The target is the putative ferrichrome ABC transporter ATP-binding protein FhuC, from bacteria.

Target sequence: MGVIDIRDLSYYIGEAKICKNISISFNENKFTGIIGPNGSGKSTLLKQIYRVLEPNIGTIYLKNINIDNINPKEFAKMIAVLPQENNSDFDYTVADVILMGRFPYHNIFNTNSLYEEDYKLLKECISLVGLTGSEKRIFRTLSGGEKQRVLLARALITKSNILILDEVTNHLDIGYQYKILEILRGLGLTIIAAIHDLNLAMKFCDEVVLINKGEILVAGSPKEIITEKILKDIFKINAKIISDEEKTVVDYISSCY

Starting minibinder sequence: MEKKKELFKFLKKVKEILEEMLESGEIDEEEVEEEYDEAYYKAERILAGSQEFEHLRLELFKAIRKINDKKEIIRALIVFLERVIEELEE

Modelled complex:
């Protein structure tokens, strides 16, 4: 049984079945990528894990505890989230936005001692995402890529052992996509991420879960799952897998549409 | 179906509880923490991605860090709930 265990999970919008009887386990201390075509159910699955969406059928367990039985504040300490929709335009500083990730550790009444730890962690997390010196900049004035890095820092400052990334590479140039994923892989966390670029999955994920039309098709190592047949049949792309002893790369060639 | 209606009713209930505490002067800090945490995280689920909700979260967070008086904290929470209720109506 993994650190997150999903059993017979289904999610509907009206009569549309978005997730269809999903059962899967996510292993502790692994970087697991959720892959699949757009509209396959990746974000909907993740949103049920981080409790934005409530399943119609099925159960999710976190460390063998039904997540429905974990109080919200404790849940917020156990799982940190970089959500999909990041359209906030605040008149607040970068520091203020990042420090929101410490909210679960604050009691409403008298939390002064935690503030010193918060600022120490703020320095660490700003540095990790390459924004040292930007603490006083106003969030609204940032580029899309800078905003994404701030929101990642907000998730990291929670210091959870489990991190859910719902489209982490969005708005980032390729160099920063690699930089962020290298940093995250080095942190030794349990990571569950929606990954759109299969070369990022091949490079950074320990395991991948392929979802299509609301169903899990296969799960396993990226090299075993991301094949020329899967690329053709599921992703509708003719591609070549190029391997040597050190790396495996997906060479996208032409559309199957 | 009507998760926004259920949240709306719940937030009004929590607001009433907090208002009664202010009037009586008998503040149950554990009850405030529990009721507020449930209200806050339920609202977060429903209003995920709302720019106004994110602003309200930040305003509350900054305000309570500067306040030492229990009644003033309760009043800040009531203001937050009122504004979240208004956001749900839109």
């Amino acid at each position: 049984m993994g650190v997150i265990d999903i059993r017979d999970l289904s999610y509907y919008i009206g009569e549309a079945k978005i997730c269809k009887n999903i059962s899967i386990s996510f292993n502790e201390n692994k970087f697991t990528g959720i892959i699949g075509p757009n509209g396959s159910g990746k974000s909907t699955l993740l949103k049920q894990i981080y409790r934005v969406l409530e399943p119609n059928i099925g159960t999710i367990y976190l460390k063998n505890i039904n997540i429905d039985n974990i109080n919200p504040k404790e849940f917020a300490k156990m799982i940190a989230v970089l959500p999909q929709e990041n359209n906030s335009d605040f008149d607040y500083t970068v520091a203020d936005v990042i420090l929101m990730g410490r909210f679960p550790y604050h009691n409403i009444f008298n939390t002064n001692s935690l503030y010193e730890e918060d600022y120490k962690l703020l320095k660490e997390c700003i540095s990790l995402v390459g924004l040292t010196g930007s603490e006083k900049r106003i969030f609204r004035t940032l580029s899309g890529g800078e905003k994404q890095r701030v929101l990642l820092a907000r998730a990291l400052i929670t210091k959870s052992n489990i991190l859910i990334l719902d489209e982490v590479t969005n708005h980032l140039d390729i160099g920063y996509q690699y930089k962020i994923l290298e940093i995250l892989r080095g942190l030794g966390l349990t990571i569950i991420a929606a990954i759109h670029d299969l070369n990022l999955a091949m490079k950074f994920c320990d395991e991948v879960v392929l979802i299509n039309k609301g169903e899990i098709l296969v799960a396993g190592s990226p090299k075993e799952i991301i094949t020329e047949k899967i690329l053709k049949d599921i992703f509708k792309i003719n591609a070549k897998i190029i391997s040597d002893e050190e790396k495996t790369v997906v060479d996208y060639i032409s559309s199957c549409y | 179906m009507e998760k926004k209606k259920e949240l709306f009713k719940f937030l009004k209930k929590v607001k009433e509880i907090l208002e009664e505490m202010l009037e009586s002067g008998e503040i149950d800090e554990e009850e405030v923490e529990e009721e507020y945490d449930e209200a806050y995280y339920k609202a977060e689920r429903i209003l995920a991605g709302s720019q106004e909700f994110e602003h309200l979260r930040l305003e509350l967070f900054k305000a309570i860090r500067k306040i030492n008086d229990k009644k003033e904290i309760i009043r800040a929470l009531i203001v937050f709930l009122e504004r979240v209720i208004e956001e749900l109506e839109e």

All structures and effects of sequence changes described here were computed by prediction, not measured.

Round 1 combined the binder edits E33->Y and L58->K, and the predicted effect was strongly negative. E33 had hydrogen-bonded to the backbone of target I108 and F109, while L58 had rested against target F90, Y92, D96 and M100. The variant could not be placed reliably on the target. Putting a charge into the largely hydrophobic site at position 58 was a plausible cause, but neither edit was tested alone.

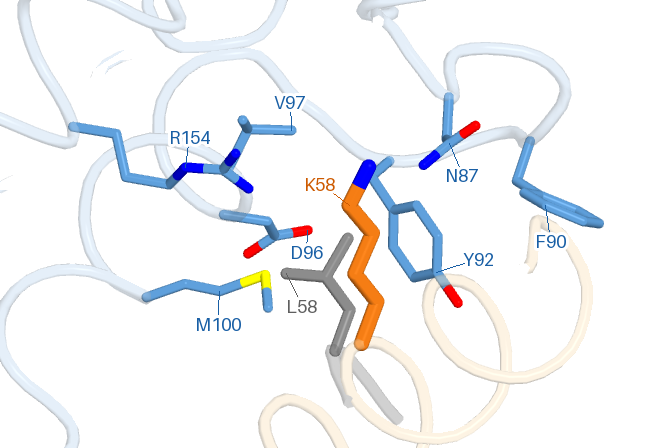
L58->K among target F90, Y92, D96 and M100, with the old side chain gray, the new one orange and target residues blue. Throughout, dashed lines are the polar contacts of just the one model drawn; the text counts only contacts that most of the models share.

Round 2 applied R57->N and E59->Y to the starting design and gave a poorer predicted binder. Both positions lay in binder helix 3. R57 had packed against target M100, which the shorter asparagine only grazed, and the tyrosine lost the hydrogen bond from E59 to target Y92. Either loss may have outweighed any relief from removing a positive charge near target R154.

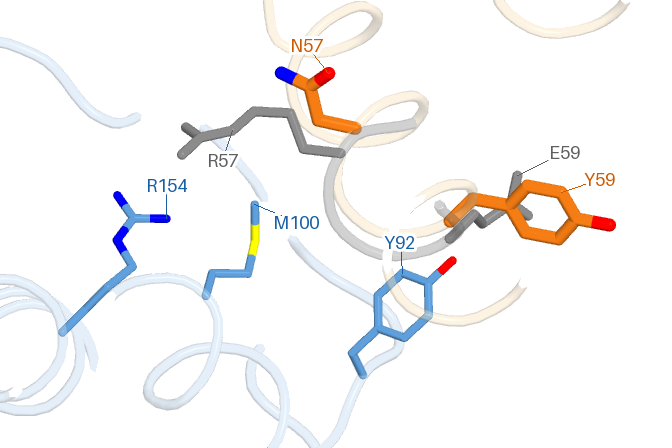
R57->N and E59->Y with target Y92, M100 and R154.

In round 3, E33->N left predicted binding unchanged. The asparagine, in binder helix 2, gave up contact with target F109 but kept the backbone hydrogen bond to I108 and added a hydrogen bond to N107. A neutral polar group thus seemed an adequate substitute beside this target loop. The starting design remained the best so far.

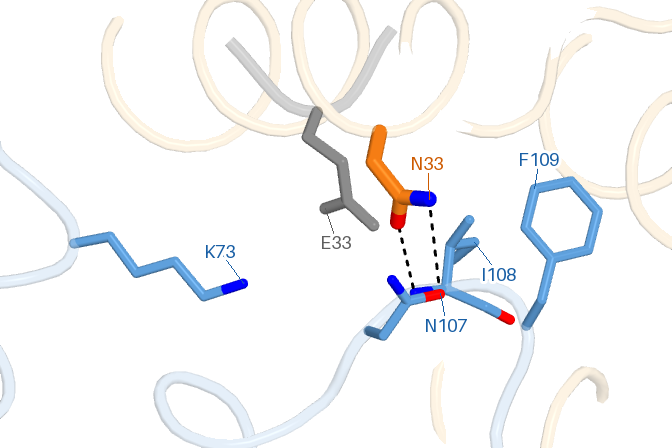
E33->N with target N107, I108 and F109.

Round 4 tested H55->N, which came out ahead in the prediction. The histidine in helix 3 had packed against target F90 and Y92 and hydrogen-bonded to the backbone of D89, whereas the asparagine only brushed all three. Binder Y36 also lost contact with target F103. These losses did not explain the gain, although the smaller side chain may have been easier to accommodate. The edit was carried forward.

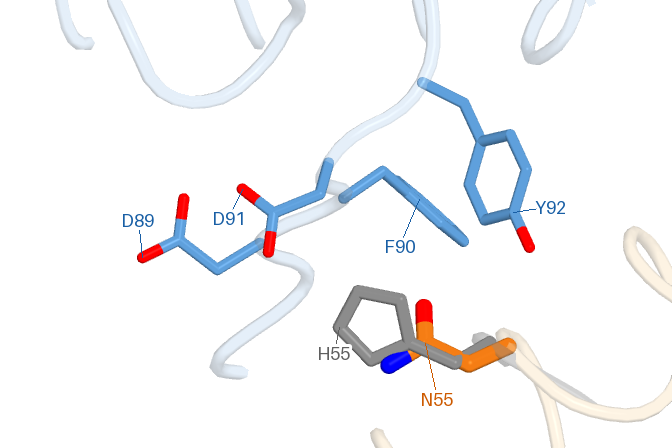
H55->N with target D89, F90 and Y92.

Round 5 added L58->I to the best design so far, with a neutral predicted effect. Isoleucine kept the packing against target F90, Y92 and M100 but not D96. Binder Y36 and F61 picked up target F103 and M100, respectively, while binder Q51 lost its packing on target D89. The site appeared to accept either hydrophobic shape, and leucine was retained.

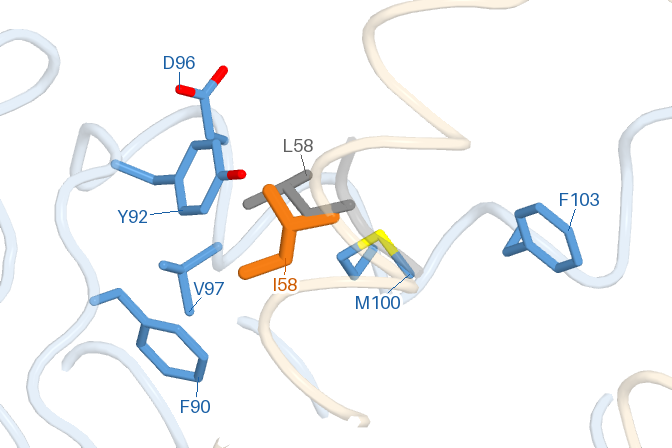
L58->I with target F90, Y92, D96 and M100.

In round 6, G49->D, Q51->P and K62->V together improved predicted binding. Binder loop position 49 went from no stable contact to a faint one with target K47 and N86. P51 packed against target N87, replacing the glutamine's contacts with S88 and D89, including a backbone hydrogen bond. V62 still lay against target Y92 and D96 but could not form the lysine's salt bridge to D96.

Binder N55 and F61 also gained packing on target F90 and M100, respectively. Proline may have stiffened the start of helix 3, and valine may have suited the aromatic face of target Y92, but the contributions could not be separated. All three edits were kept.

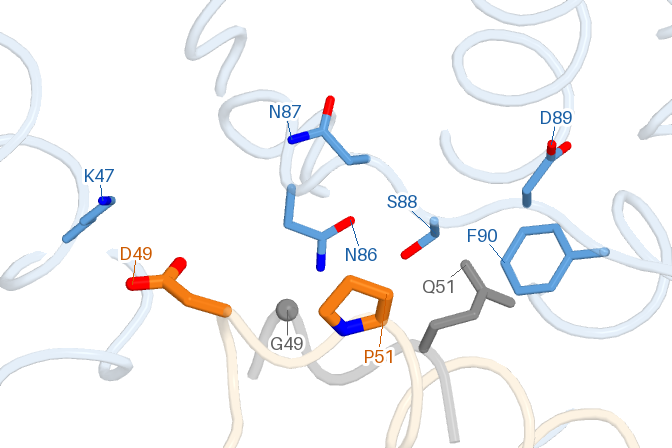
Q51->P and G49->D with target K47, N86, N87, S88 and D89.

Round 7 paired E38->D with I73->V, and predicted binding stayed level. Neither acidic residue at position 38 held a lasting target contact. In binder helix 4, valine preserved the isoleucine's packing on target F109 and also touched I108, while binder L58 lost contact with target D96. These conservative edits were not adopted.

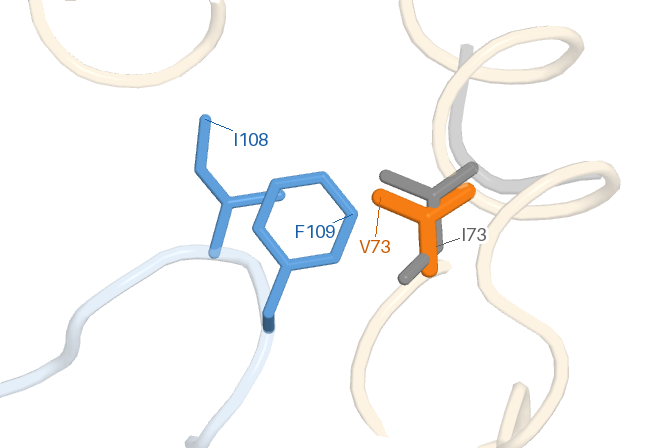
I73->V with target I108 and F109.

Round 8 introduced Y36->F and I64->L, and the predicted effect was positive. I64, in helix 3, had scarcely reached target T111, whereas leucine packed against F103, I108 and T111. F36 kept the tyrosine's contact with target I108 but not F103. Binder F61 gained target T111, and binder R65 lost a salt bridge to target D118.

Leucine's different branching and the removal of the tyrosine hydroxyl may both have suited this hydrophobic patch, though neither edit was isolated. The variant became the best design so far.

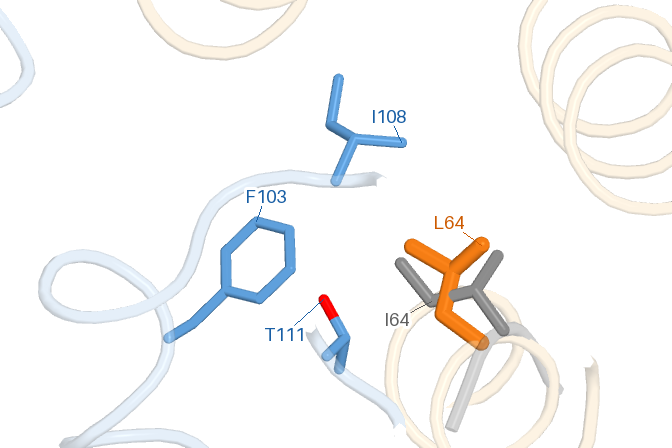
I64->L with target F103, I108 and T111.

In round 9, N68->S and I73->V came out neither ahead nor behind in the prediction. Binder loop position 68 stayed at the fringe of target N112, and valine again maintained the packing on target F109. Binder E33 lost its backbone hydrogen bond to that residue at no evident net cost. Neither edit was retained.

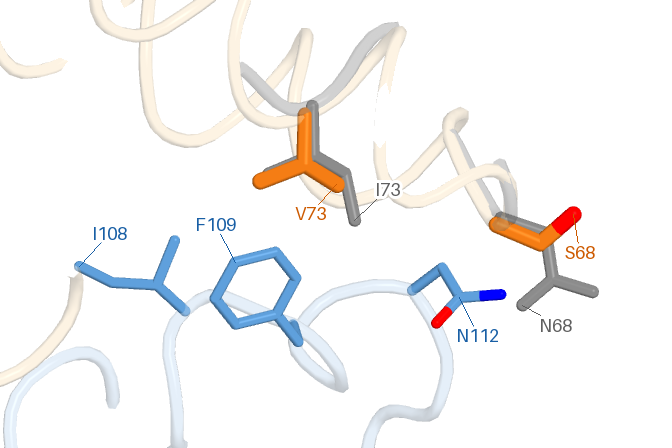
I73->V and N68->S with target I108, F109 and N112.

Round 10 combined E33->D, E34->D and N68->S, leaving predicted binding essentially the same. The shorter D33 no longer reached target F109 but still touched N107 and hydrogen-bonded to the I108 backbone, and binder I27 gained contact with F109. Position 34 remained outside the interface and position 68 at its edge. The round 8 design was kept.

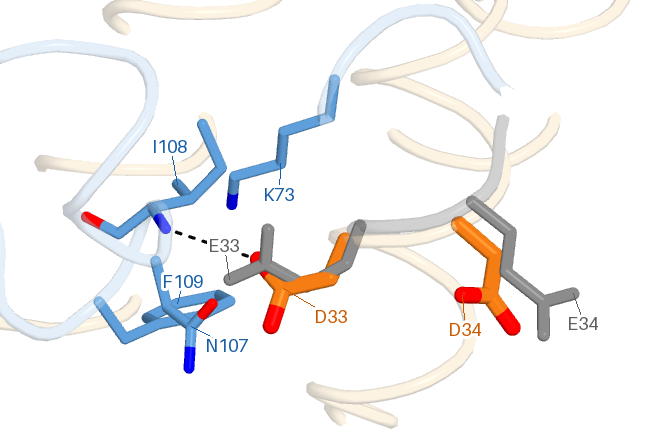
E33->D and E34->D with target N107, I108 and F109.

For R57->Q, I73->V and I85->M in round 11, the predicted effect was neutral. Unlike the asparagine in round 2, Q57 still packed against target M100, suggesting that reach mattered more here than charge. V73 stayed on target F109, and position 85 made no steady contact. Binder I27 replaced binder E33 in packing on target F109, and binder E54 gained a hydrogen bond to target S88. None of the edits was adopted.

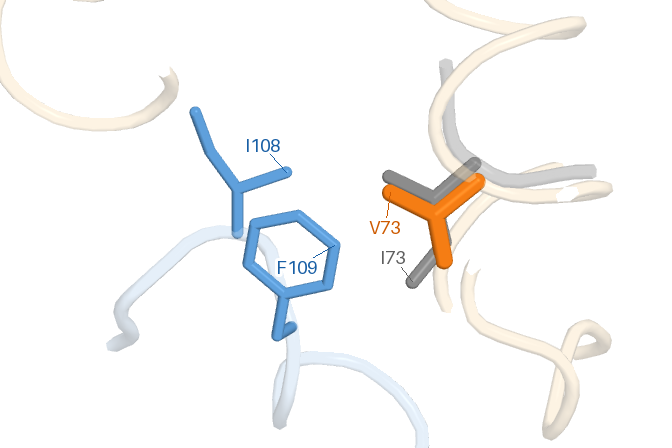
I73->V beside target I108 and F109.

Round 12 tested D37->N and R65->M, which together were expected neither to help nor to hurt. The edits removed salt bridges to target K73 and D96, respectively, and M65 kept contact with target L114 but not T111. Binder E33 left target F109 and paired with K73, perhaps compensating for the lost aspartate. Binder I27 and Y41 gained target F109 and A76, respectively. The best design so far did not change.

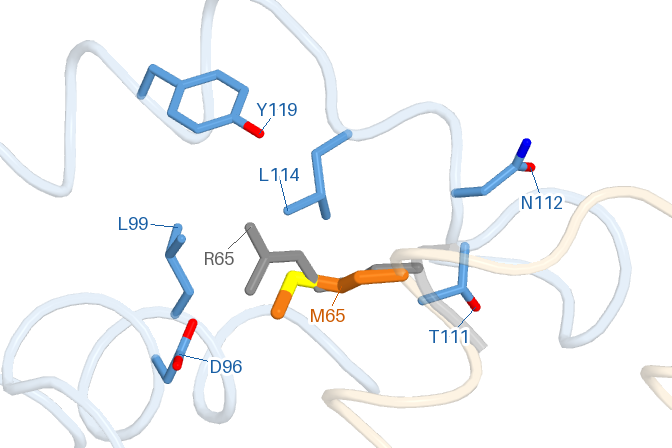
R65->M with target D96, T111 and L114.

In round 13, E29->V, E33->Y and F36->M reduced predicted binding. All three lay in helix 2. V29 and M36 preserved contacts with target F109 and I108, respectively. Y33 packed against target N107 and F109 but made neither backbone hydrogen bond, and binder I74 lost contact with target F109.

The tolerated N33 and D33 had both kept the bond to target I108, so its loss was a plausible cause, although the other edits may have contributed. E33->Y had also been part of the decline in round 1. The variant was discarded.

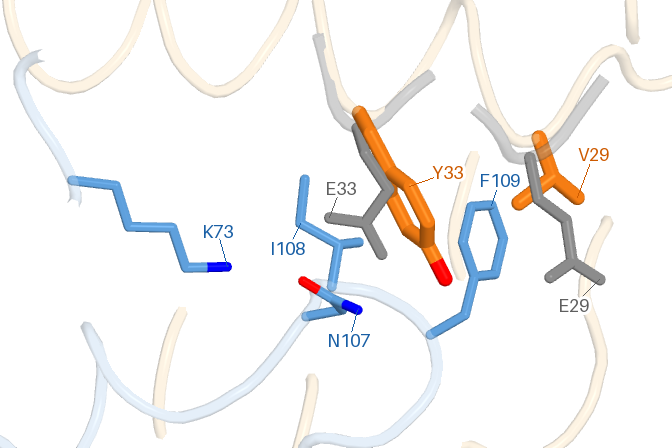
E33->Y and E29->V with target N107, I108 and F109.

Round 14 tested R65->M alone, and predicted binding was unchanged. Methionine again lost the salt bridge to target D96 and the contact with T111 while staying against L114, and binder I27 gained target F109. The salt bridge therefore appeared dispensable as long as a long side chain remained. Arginine was retained.

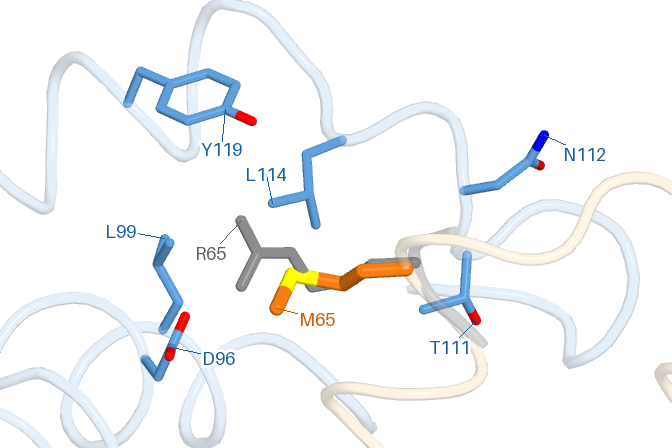
R65->M beside target D96, T111 and L114.

The best design overall came from round 8 and carried Y36->F, G49->D, Q51->P, H55->N, K62->V and I64->L. It was a much better predicted binder than the starting design, with a confidently modelled interface.

Final sequence: MEKKKELFKFLKKVKEILEEMLESGEIDEEEVEEEFDEAYYKAERILADSPEFENLRLELFVALRKINDKKEIIRALIVFLERVIEELEE

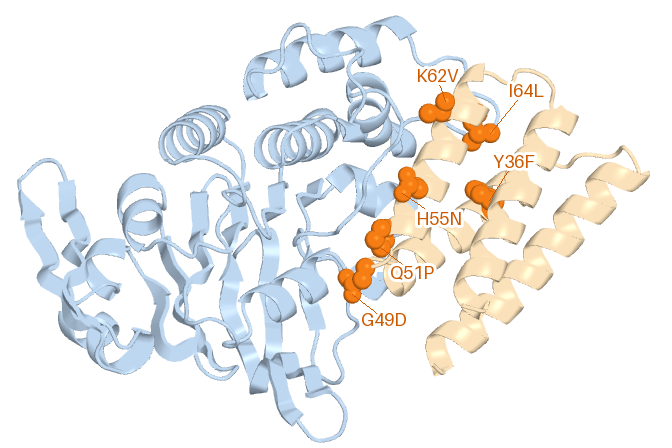
The final complex, with the target pale blue, the binder pale orange and side chains that differ from the start as orange spheres.

Overall, the predictions favored hydrophobic coverage of two adjoining target surfaces. Target F90, Y92 and M100 took leucine or isoleucine at binder position 58, flanked by F61 and V62. Target F103, I108 and F109 were covered by binder F36, Y40, L64, I74, L77 and isoleucine or valine at 73. Around these surfaces, the predictions favored asparagine over histidine at binder position 55, a side chain long enough to reach target M100 at 57, and a polar residue able to hydrogen-bond to the target I108 backbone at 33. Binder P51 and D49 belonged to a favorable combination.

Individual salt bridges to target D96 appeared expendable, while those from binder K3 to target E54 and from binder E54 to target R154 persisted but were never tested. Conservative edits at peripheral binder positions 34, 38, 68 and 85 brought no predicted gain. The predictions argued against lysine at binder position 58, tyrosine at 33, and the pairing of asparagine at 57 with tyrosine at 59, although each of these edits was seen only alongside others.